# Redesigning a minibinder against a Marinomonas acetyltransferase

The target was an acetyltransferase from an unclassified Marinomonas, or possibly one domain of it: MREIEKNSPYLDEVECLFQSEWSDFQLNNDYNQSSNFPAVIVATLDNELVGGLAFSRFKEPNREAEVIWINAVFVKPEQRGKGLAKDLIRAGVNKACLFKQAYLYAYTNVPQLYQDIGWDEVDTESEPNHKVMSIKMYAD

The starting design was a 68-residue minibinder: MRIIIYVLEPDGSQTPFMVRDGDGPSLRIDPEDARALMREYGIRHMTDEDAERILRENPELFERLRDR

Structure prediction before any mutation:
Amino acid sequence: MREIEKNSPYLDEVECLFQSEWSDFQLNNDYNQSSNFPAVIVATLDNELVGGLAFSRFKEPNREAEVIWINAVFVKPEQRGKGLAKDLIRAGVNKACLFKQAYLYAYTNVPQLYQDIGWDEVDTESEPNHKVMSIKMYAD
Amino acid sequence: MRIIIYVLEPDGSQTPFMVRDGDGPSLRIDPEDARALMREYGIRHMTDEDAERILRENPELFERLRDR
Repeated sequence: MREIEKNSPYLDEVECLFQSEWSDFQLNNDYNQSSNFPAVIVATLDNELVGGLAFSRFKEPNREAEVIWINAVFVKPEQRGKGLAKDLIRAGVNKACLFKQAYLYAYTNVPQLYQDIGWDEVDTESEPNHKVMSIKMYAD
Repeated sequence: MRIIIYVLEPDGSQTPFMVRDGDGPSLRIDPEDARALMREYGIRHMTDEDAERILRENPELFERLRDR
């Protein structure tokens, strides 16, 4: 009944990767609970971890309830420009659909990346150089 | 040069979502099909070599991922 193996080897490694960009970043315990968060997503190149995506709960724009957001998307600098971040985000949308929320959100300093794959800007207050992006989560 | 995107499942498994070779197309696999193949092959923790083998032996289960 209990799982013998608690974590993928990549889980610790991807946390370190995120910390290279955000030194105080931590995956919290909710990332490992399917009932609370979508799973962490990683990208490898020839067996080397090169990127990842993690989710969080945060207040939905213009509402009081918390919903799932993409919290972190990171690709090693040497692997950028190859569409990998877009692929990670597409995987994130696929996983987030399981949590029955109308929209998935991201807070980003690269809104064009999200627009290129069908996300829309949310008209809300944000820090300079950042935008809130959203995409609908329903099936056709 | 092969890119694989994995979902790190709560049970500790790594489920392949997408594979791309070099500048070739991104090939997506349905998560249920991926899990079924892992069970068939006896794999709990997918390596890149495992994913390559599965792709090679089951090419029709992978769909091309469109850019848009």

The site centred on target strand V40 to L45, flanked by Y10 and L11 on one side and a helix bearing L84, D87, A91, N94 and K95 on the other. The binder's first strand paired with it through backbone hydrogen bonds from binder I4, Y6 and L8 to target T44, V42 and V40, respectively.

All structures and effects described here are a structural model's predictions, plausible but untested by experiment. Each mutant was made from, and compared with, the incumbent, the best design up to that point. Replacements always refer to binder residues.

## 1. L65->P + R66->M

L65->P + R66->M left predicted affinity essentially unchanged. In the binder's terminal loop, L65 had rested against target R90. Proline gave up that contact, while the new methionine only grazed R90. The leucine seemed dispensable, although new contacts elsewhere, including binder I3 with target L84, may have compensated. The starting design remained the incumbent.

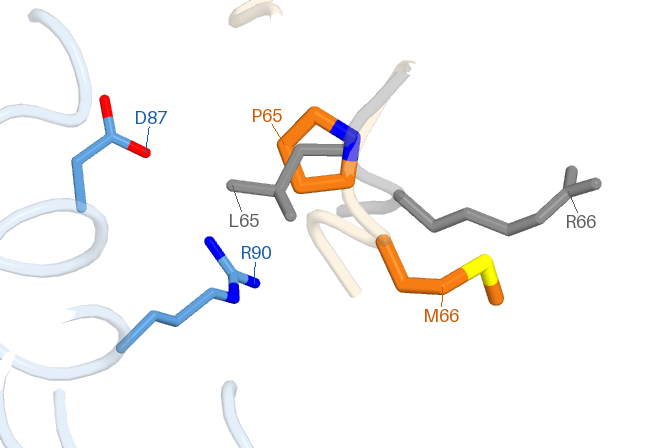
L65->P + R66->M near target D87 and R90, with old side chains gray, new ones orange and target residues blue. Each close-up shows one of several predicted models, with close polar atoms joined by dashes; the text follows the consensus of the predictions, so the two can differ.

## 2. L8->W + L65->I

With L8->W + L65->I, predicted binding was far weaker. Binder L8, on the first strand, had nestled among target Y10, L11, V40 and V42. Tryptophan may have been too large for this hydrophobic patch, but the mutant could not be placed reliably on the target, so its contacts offered no confirmation.

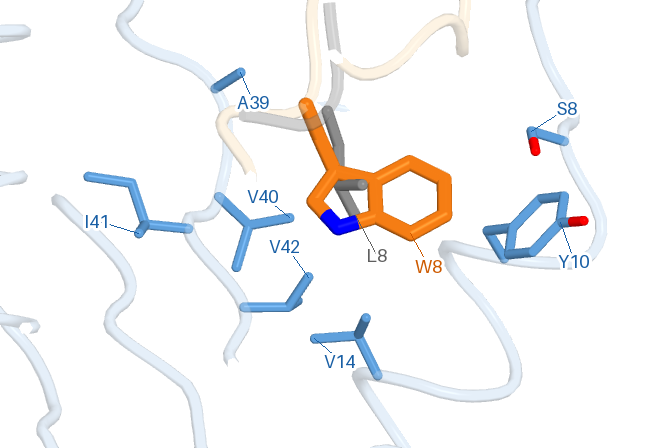
L8->W beside target Y10, V14, V40 and V42.

## 3. R2->V + L8->F + M18->K

R2->V + L8->F + M18->K was predicted to bind much worse, and again no trustworthy arrangement emerged. Binder R2 had hydrogen-bonded through its backbone to target D46, and second-strand M18 had leaned on target D87. A poor fit at position 8 was a plausible cause, but the other replacements could have contributed.

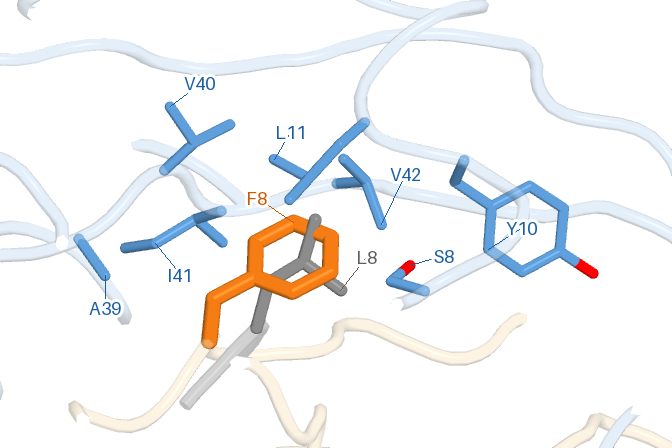
L8->F among target Y10, L11, V40 and V42.

## 4. I5->V

I5->V was predicted to be tolerated, without advantage, and was not kept. The first-strand isoleucine had lain against target A43, L84, D87 and L88. Valine, one carbon smaller, only skimmed this region, while binder I3 picked up L84. Close packing at position 5 therefore appeared not to be essential.

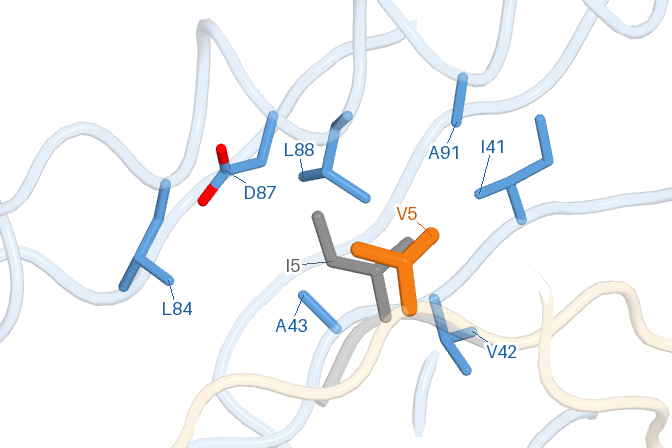
I5->V facing target A43, L84, D87, L88 and A91.

## 5. R28->I + R35->K + H45->Y

R28->I + R35->K + H45->Y was expected to enhance affinity and became the incumbent. Binder loop residue H45 had scarcely reached target P9, whereas tyrosine lay along target N7, S8 and P9 and hydrogen-bonded to the N7 backbone. In the binder's first helix, R35 had sat near the similarly positive target K95, but lysine made no lasting contact. Third-strand position 28 brushed target N94 before and after. Better packing and reduced repulsion may both have helped, though neither was isolated.

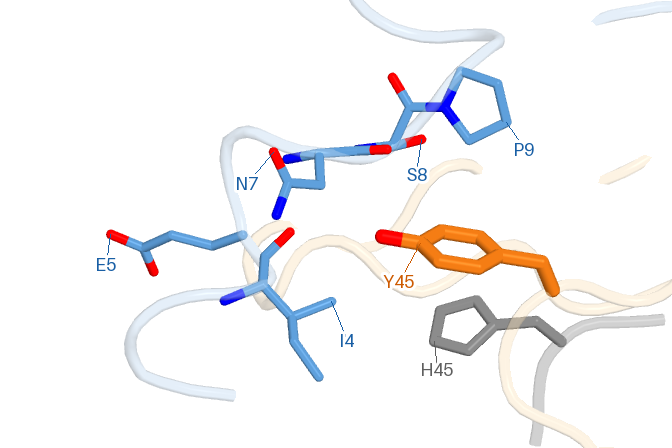
H45->Y alongside target N7, S8 and P9.

## 6. L8->K + D11->Y

Predicted affinity was far lower for L8->K + D11->Y, which had no dependable placement on the target. Lysine would bring a charge into the hydrophobic patch that binder L8 had occupied, probably at a high cost in lost hydration. Binder loop residue D11 had only grazed target E5 and Q33, but its replacement could also have mattered.

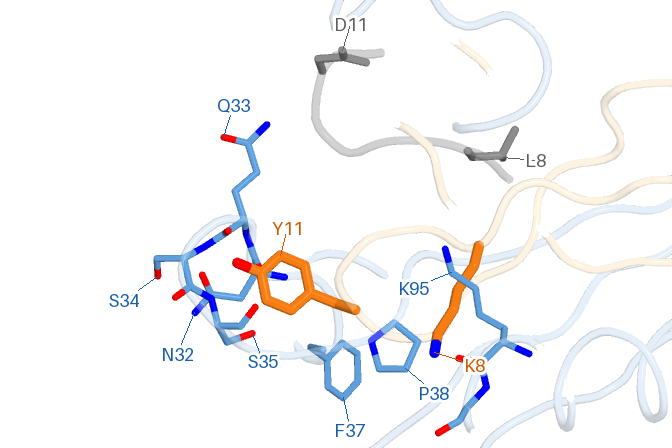
L8->K + D11->Y laid onto the earlier design's pose, with target N32, Q33, S34, F37 and K95.

## 7. E9->D

E9->D made no appreciable difference to predicted binding, so the incumbent stayed. At the end of the binder's first strand, both residues hydrogen-bonded to target Y31 through their backbone, which may explain why a shorter side chain mattered little. Elsewhere, binder Y45 lost its bond to target N7.

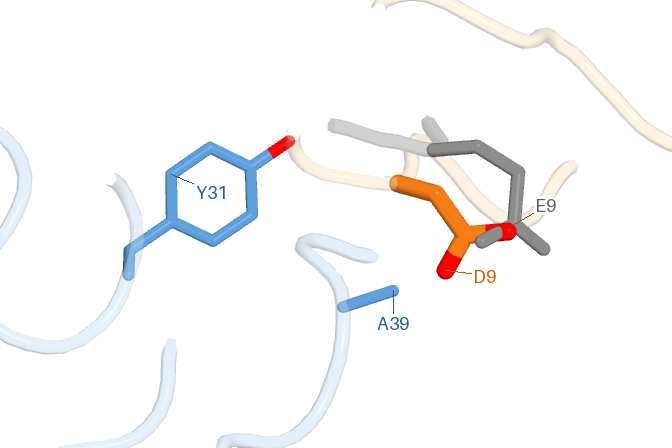
E9->D next to target Y31 and A39.

## 8. L8->F + Q14->K + L65->A

L8->F + Q14->K + L65->A was predicted to be severely damaging. Phenylalanine kept leucine's hydrophobic neighbours but lost the backbone bond to target Y31. Second-strand K14 touched target Y10 as glutamine had, while A65 let go of target R90 and N94. Bonds from binder I4 to target T44 and from binder Y45 to target N7 also suffered. The rigid ring may have shifted the binder, although the blame could not be assigned to it alone.

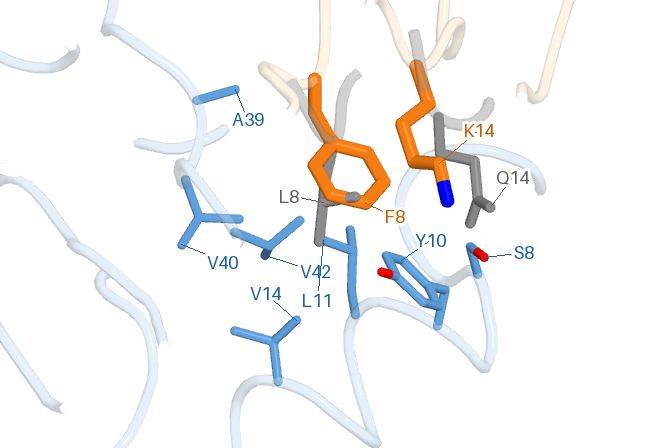
L8->F + Q14->K with target S8, Y10, L11, V40 and V42.

## 9. I4->Y

I4->Y was predicted to bind better and was carried forward. Tyrosine preserved the first strand's backbone pairing with target T44, while a further backbone bond to that residue disappeared. Aromatic residues are generally comfortable in strands, but so is isoleucine, and the contacts did not explain the gain.

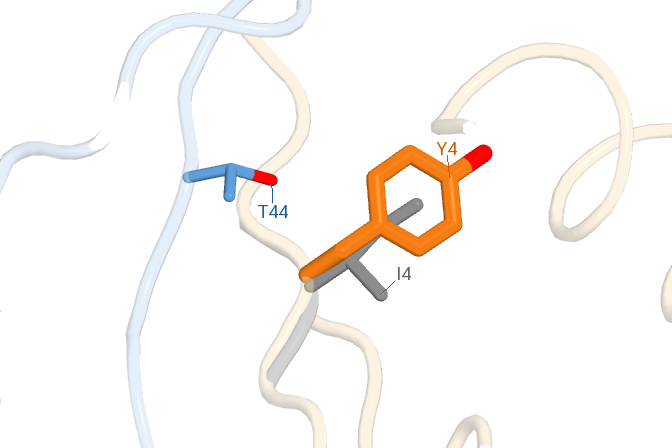
I4->Y opposite target T44.

## 10. R20->K

R20->K was expected to reduce affinity and was discarded. From the binder's second strand, arginine had formed a salt bridge with target D87 and a hydrogen bond to the backbone of target K82. Lysine retained only the salt bridge. Charge alone thus seemed insufficient, probably because arginine's broad guanidinium group could serve both partners at once.

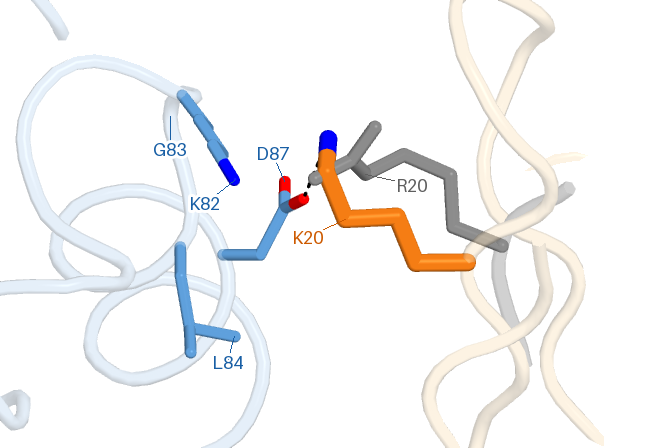
R20->K near target K82, G83, L84 and D87.

## 11. V7->L

Predicted binding was stronger with V7->L, which became the incumbent. The first-strand valine had contacted target K95, and leucine also reached target A39 and I41. Nearby, binder E9 gained packing against A39 and a backbone bond to target Y31. The longer hydrophobic side chain probably filled space that valine had left open.

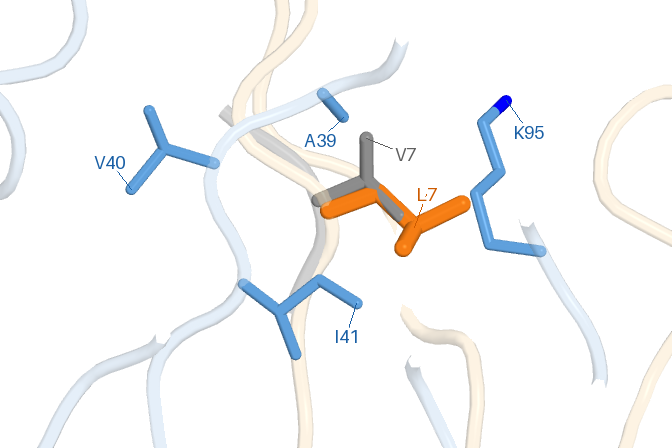
V7->L with target A39, V40, I41 and K95.

## 12. Y4->N + Y6->V

Y4->N + Y6->V lowered predicted affinity. Both first-strand positions kept their backbone pairing, but valine lost the packing that binder Y6 had made across target V42 and T44. Binder D48 also lost its bond to T44 and approached the similarly negative target D46. Pairing alone appeared insufficient, although removing the previously beneficial Y4 could also have caused the decline.

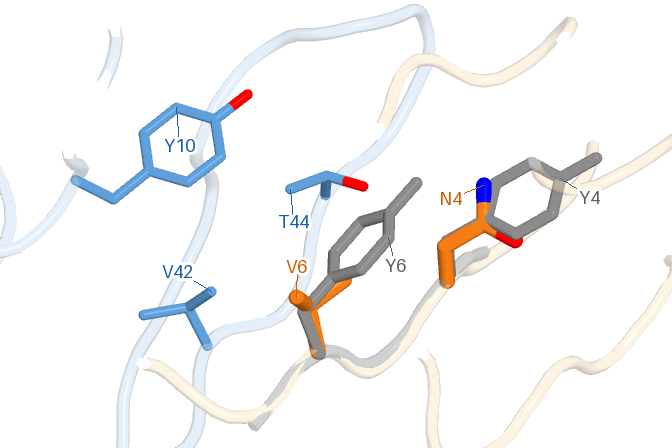
Y4->N + Y6->V beside target Y10, V42 and T44.

## 13. E9->D + R68->E

E9->D + R68->E was predicted to be advantageous, and both replacements were kept. Aspartate preserved the backbone bond to target Y31 but gave up glutamate's contact with target A39 and salt bridge with target K95, while binder P10 gained target N32. At the binder's tip, R68 had flickered against target I135 to A139, whereas E68 made no persistent contact. E9->D alone had been neutral, which hinted at a role for R68->E, but that was on an earlier incumbent, and the contacts gave no clear explanation.

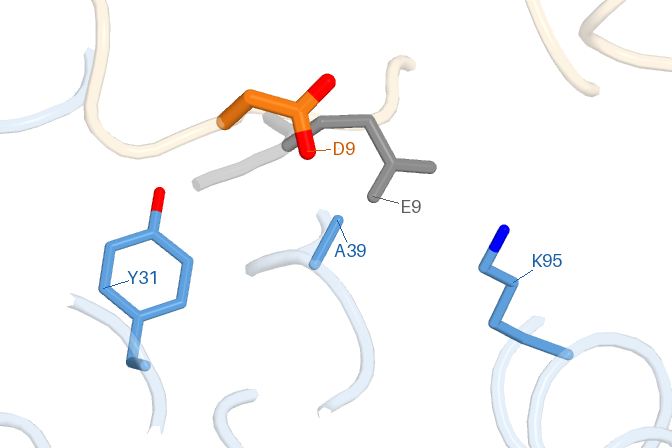
E9->D with target Y31, A39 and K95.

## 14. D9->Y + E49->S + L65->Y

For D9->Y + E49->S + L65->Y, predicted binding was much weaker. Binder Y9 kept the bond to target Y31 and added contact with target A39, and S49, in the second helix, still bonded to target N47. Binder Y65 left target R90, while binder P10 and I28 lost target N32 and N94, respectively. These scattered changes did not readily account for so large a drop.

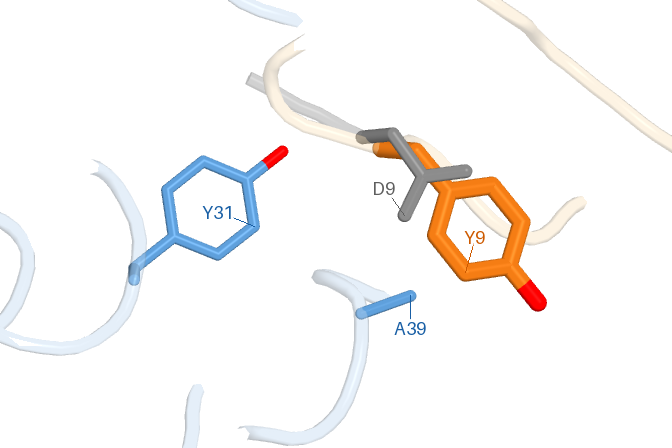
D9->Y next to target Y31 and A39.

## 15. I5->L + I28->A + D48->E

I5->L + I28->A + D48->E was predicted to bind worse. Leucine extended position 5's contacts from target A43 to I41, D87 and L88, but alanine no longer reached target N94. In the binder loop, E48 kept aspartate's hydrogen bonds while bringing its charge close to target D46, and binder E49 lost its bond to target N47. Repulsion, lost contacts or both may have outweighed the added packing.

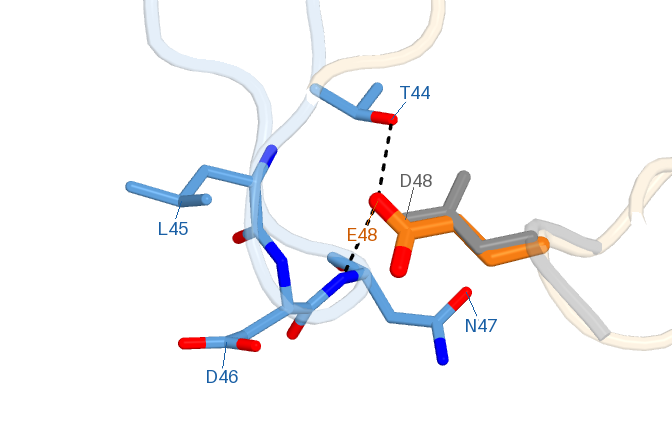
D48->E against target T44, L45, D46 and N47.

## 16. Y4->L + L8->M + D48->A

Y4->L + L8->M + D48->A was expected to reduce affinity sharply. Binder L4 stayed paired with target T44. Methionine lost L8's side-chain contact with target V40 and its backbone bond to target Y31. Alanine, lacking a carboxylate, shed D48's side-chain bonds to target T44, D46 and N47. Each replacement removed something plausibly useful, so none could be singled out.

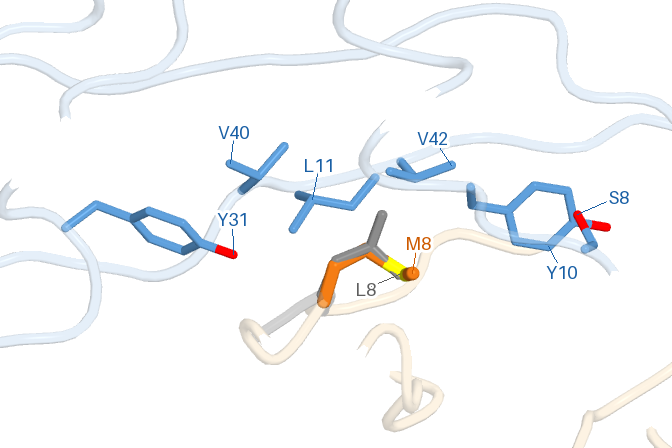
L8->M among target Y10, L11, Y31, V40 and V42.

## 17. Y6->M + E49->T

Predicted affinity was lower with Y6->M + E49->T, and the incumbent stood. Methionine maintained backbone pairing but, like valine earlier, lost tyrosine's packing over target V42 and T44. Threonine only brushed target N47, where glutamate had made a hydrogen bond. A flat ring may cover this strand surface best, though position 6 was never changed alone.

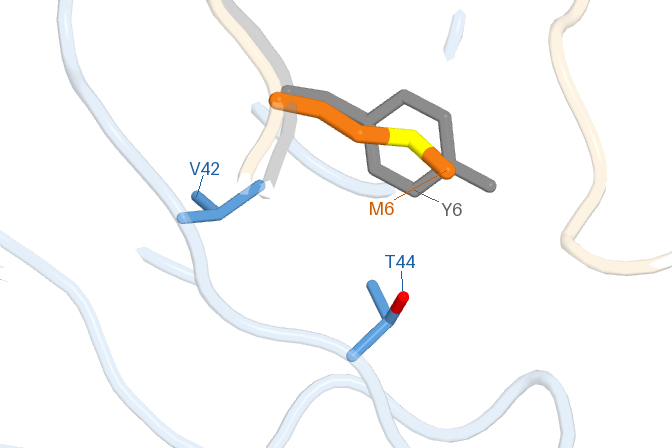
Y6->M over target V42 and T44.

## The resulting design

The best design overall was mutant 13, predicted to bind far better than the start. It carried I4->Y + V7->L + E9->D + R28->I + R35->K + H45->Y + R68->E.

Its sequence was: MRIYIYLLDPDGSQTPFMVRDGDGPSLIIDPEDAKALMREYGIRYMTDEDAERILRENPELFERLRDE

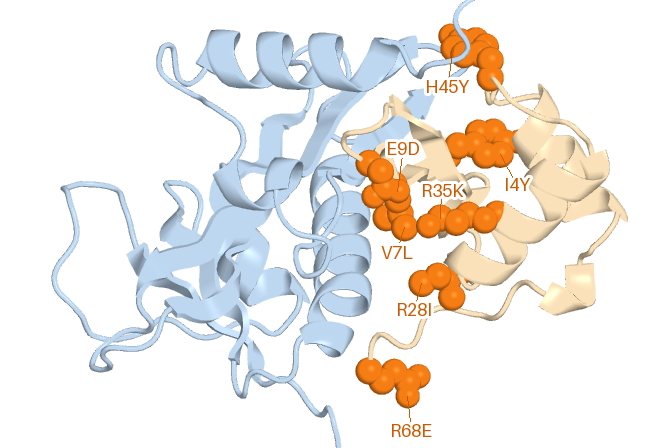
The whole final complex, with the target pale blue, the binder pale orange and side chains that differ from the start as orange spheres.

## What this target wants from a binder

The predictions favored a binder strand paired with target V40, V42 and T44, with tyrosine at binder position 4 and leucine at 7, each supported by a single replacement. They also favored keeping tyrosine at 6, over target V42 and T44, and leucine at 8, among target Y10, L11, V40 and V42. Position 5 tolerated the smaller valine.

Around that strand, the predictions preferred arginine at binder position 20, linking target D87 and the K82 backbone. Less directly, they supported a short carboxylate at 48 for target T44 and N47, glutamate at 49, isoleucine at 28 and tyrosine at 45, all judged only in combinations.

The strongest warning concerned binder L8: every mutant with an aromatic residue, lysine or methionine there had far weaker predicted binding, although each carried other replacements too. The predictions also argued against stripping the rings from positions 4 and 6, exchanging R20 for lysine and, more tentatively, placing like charges beside target D46 or K95.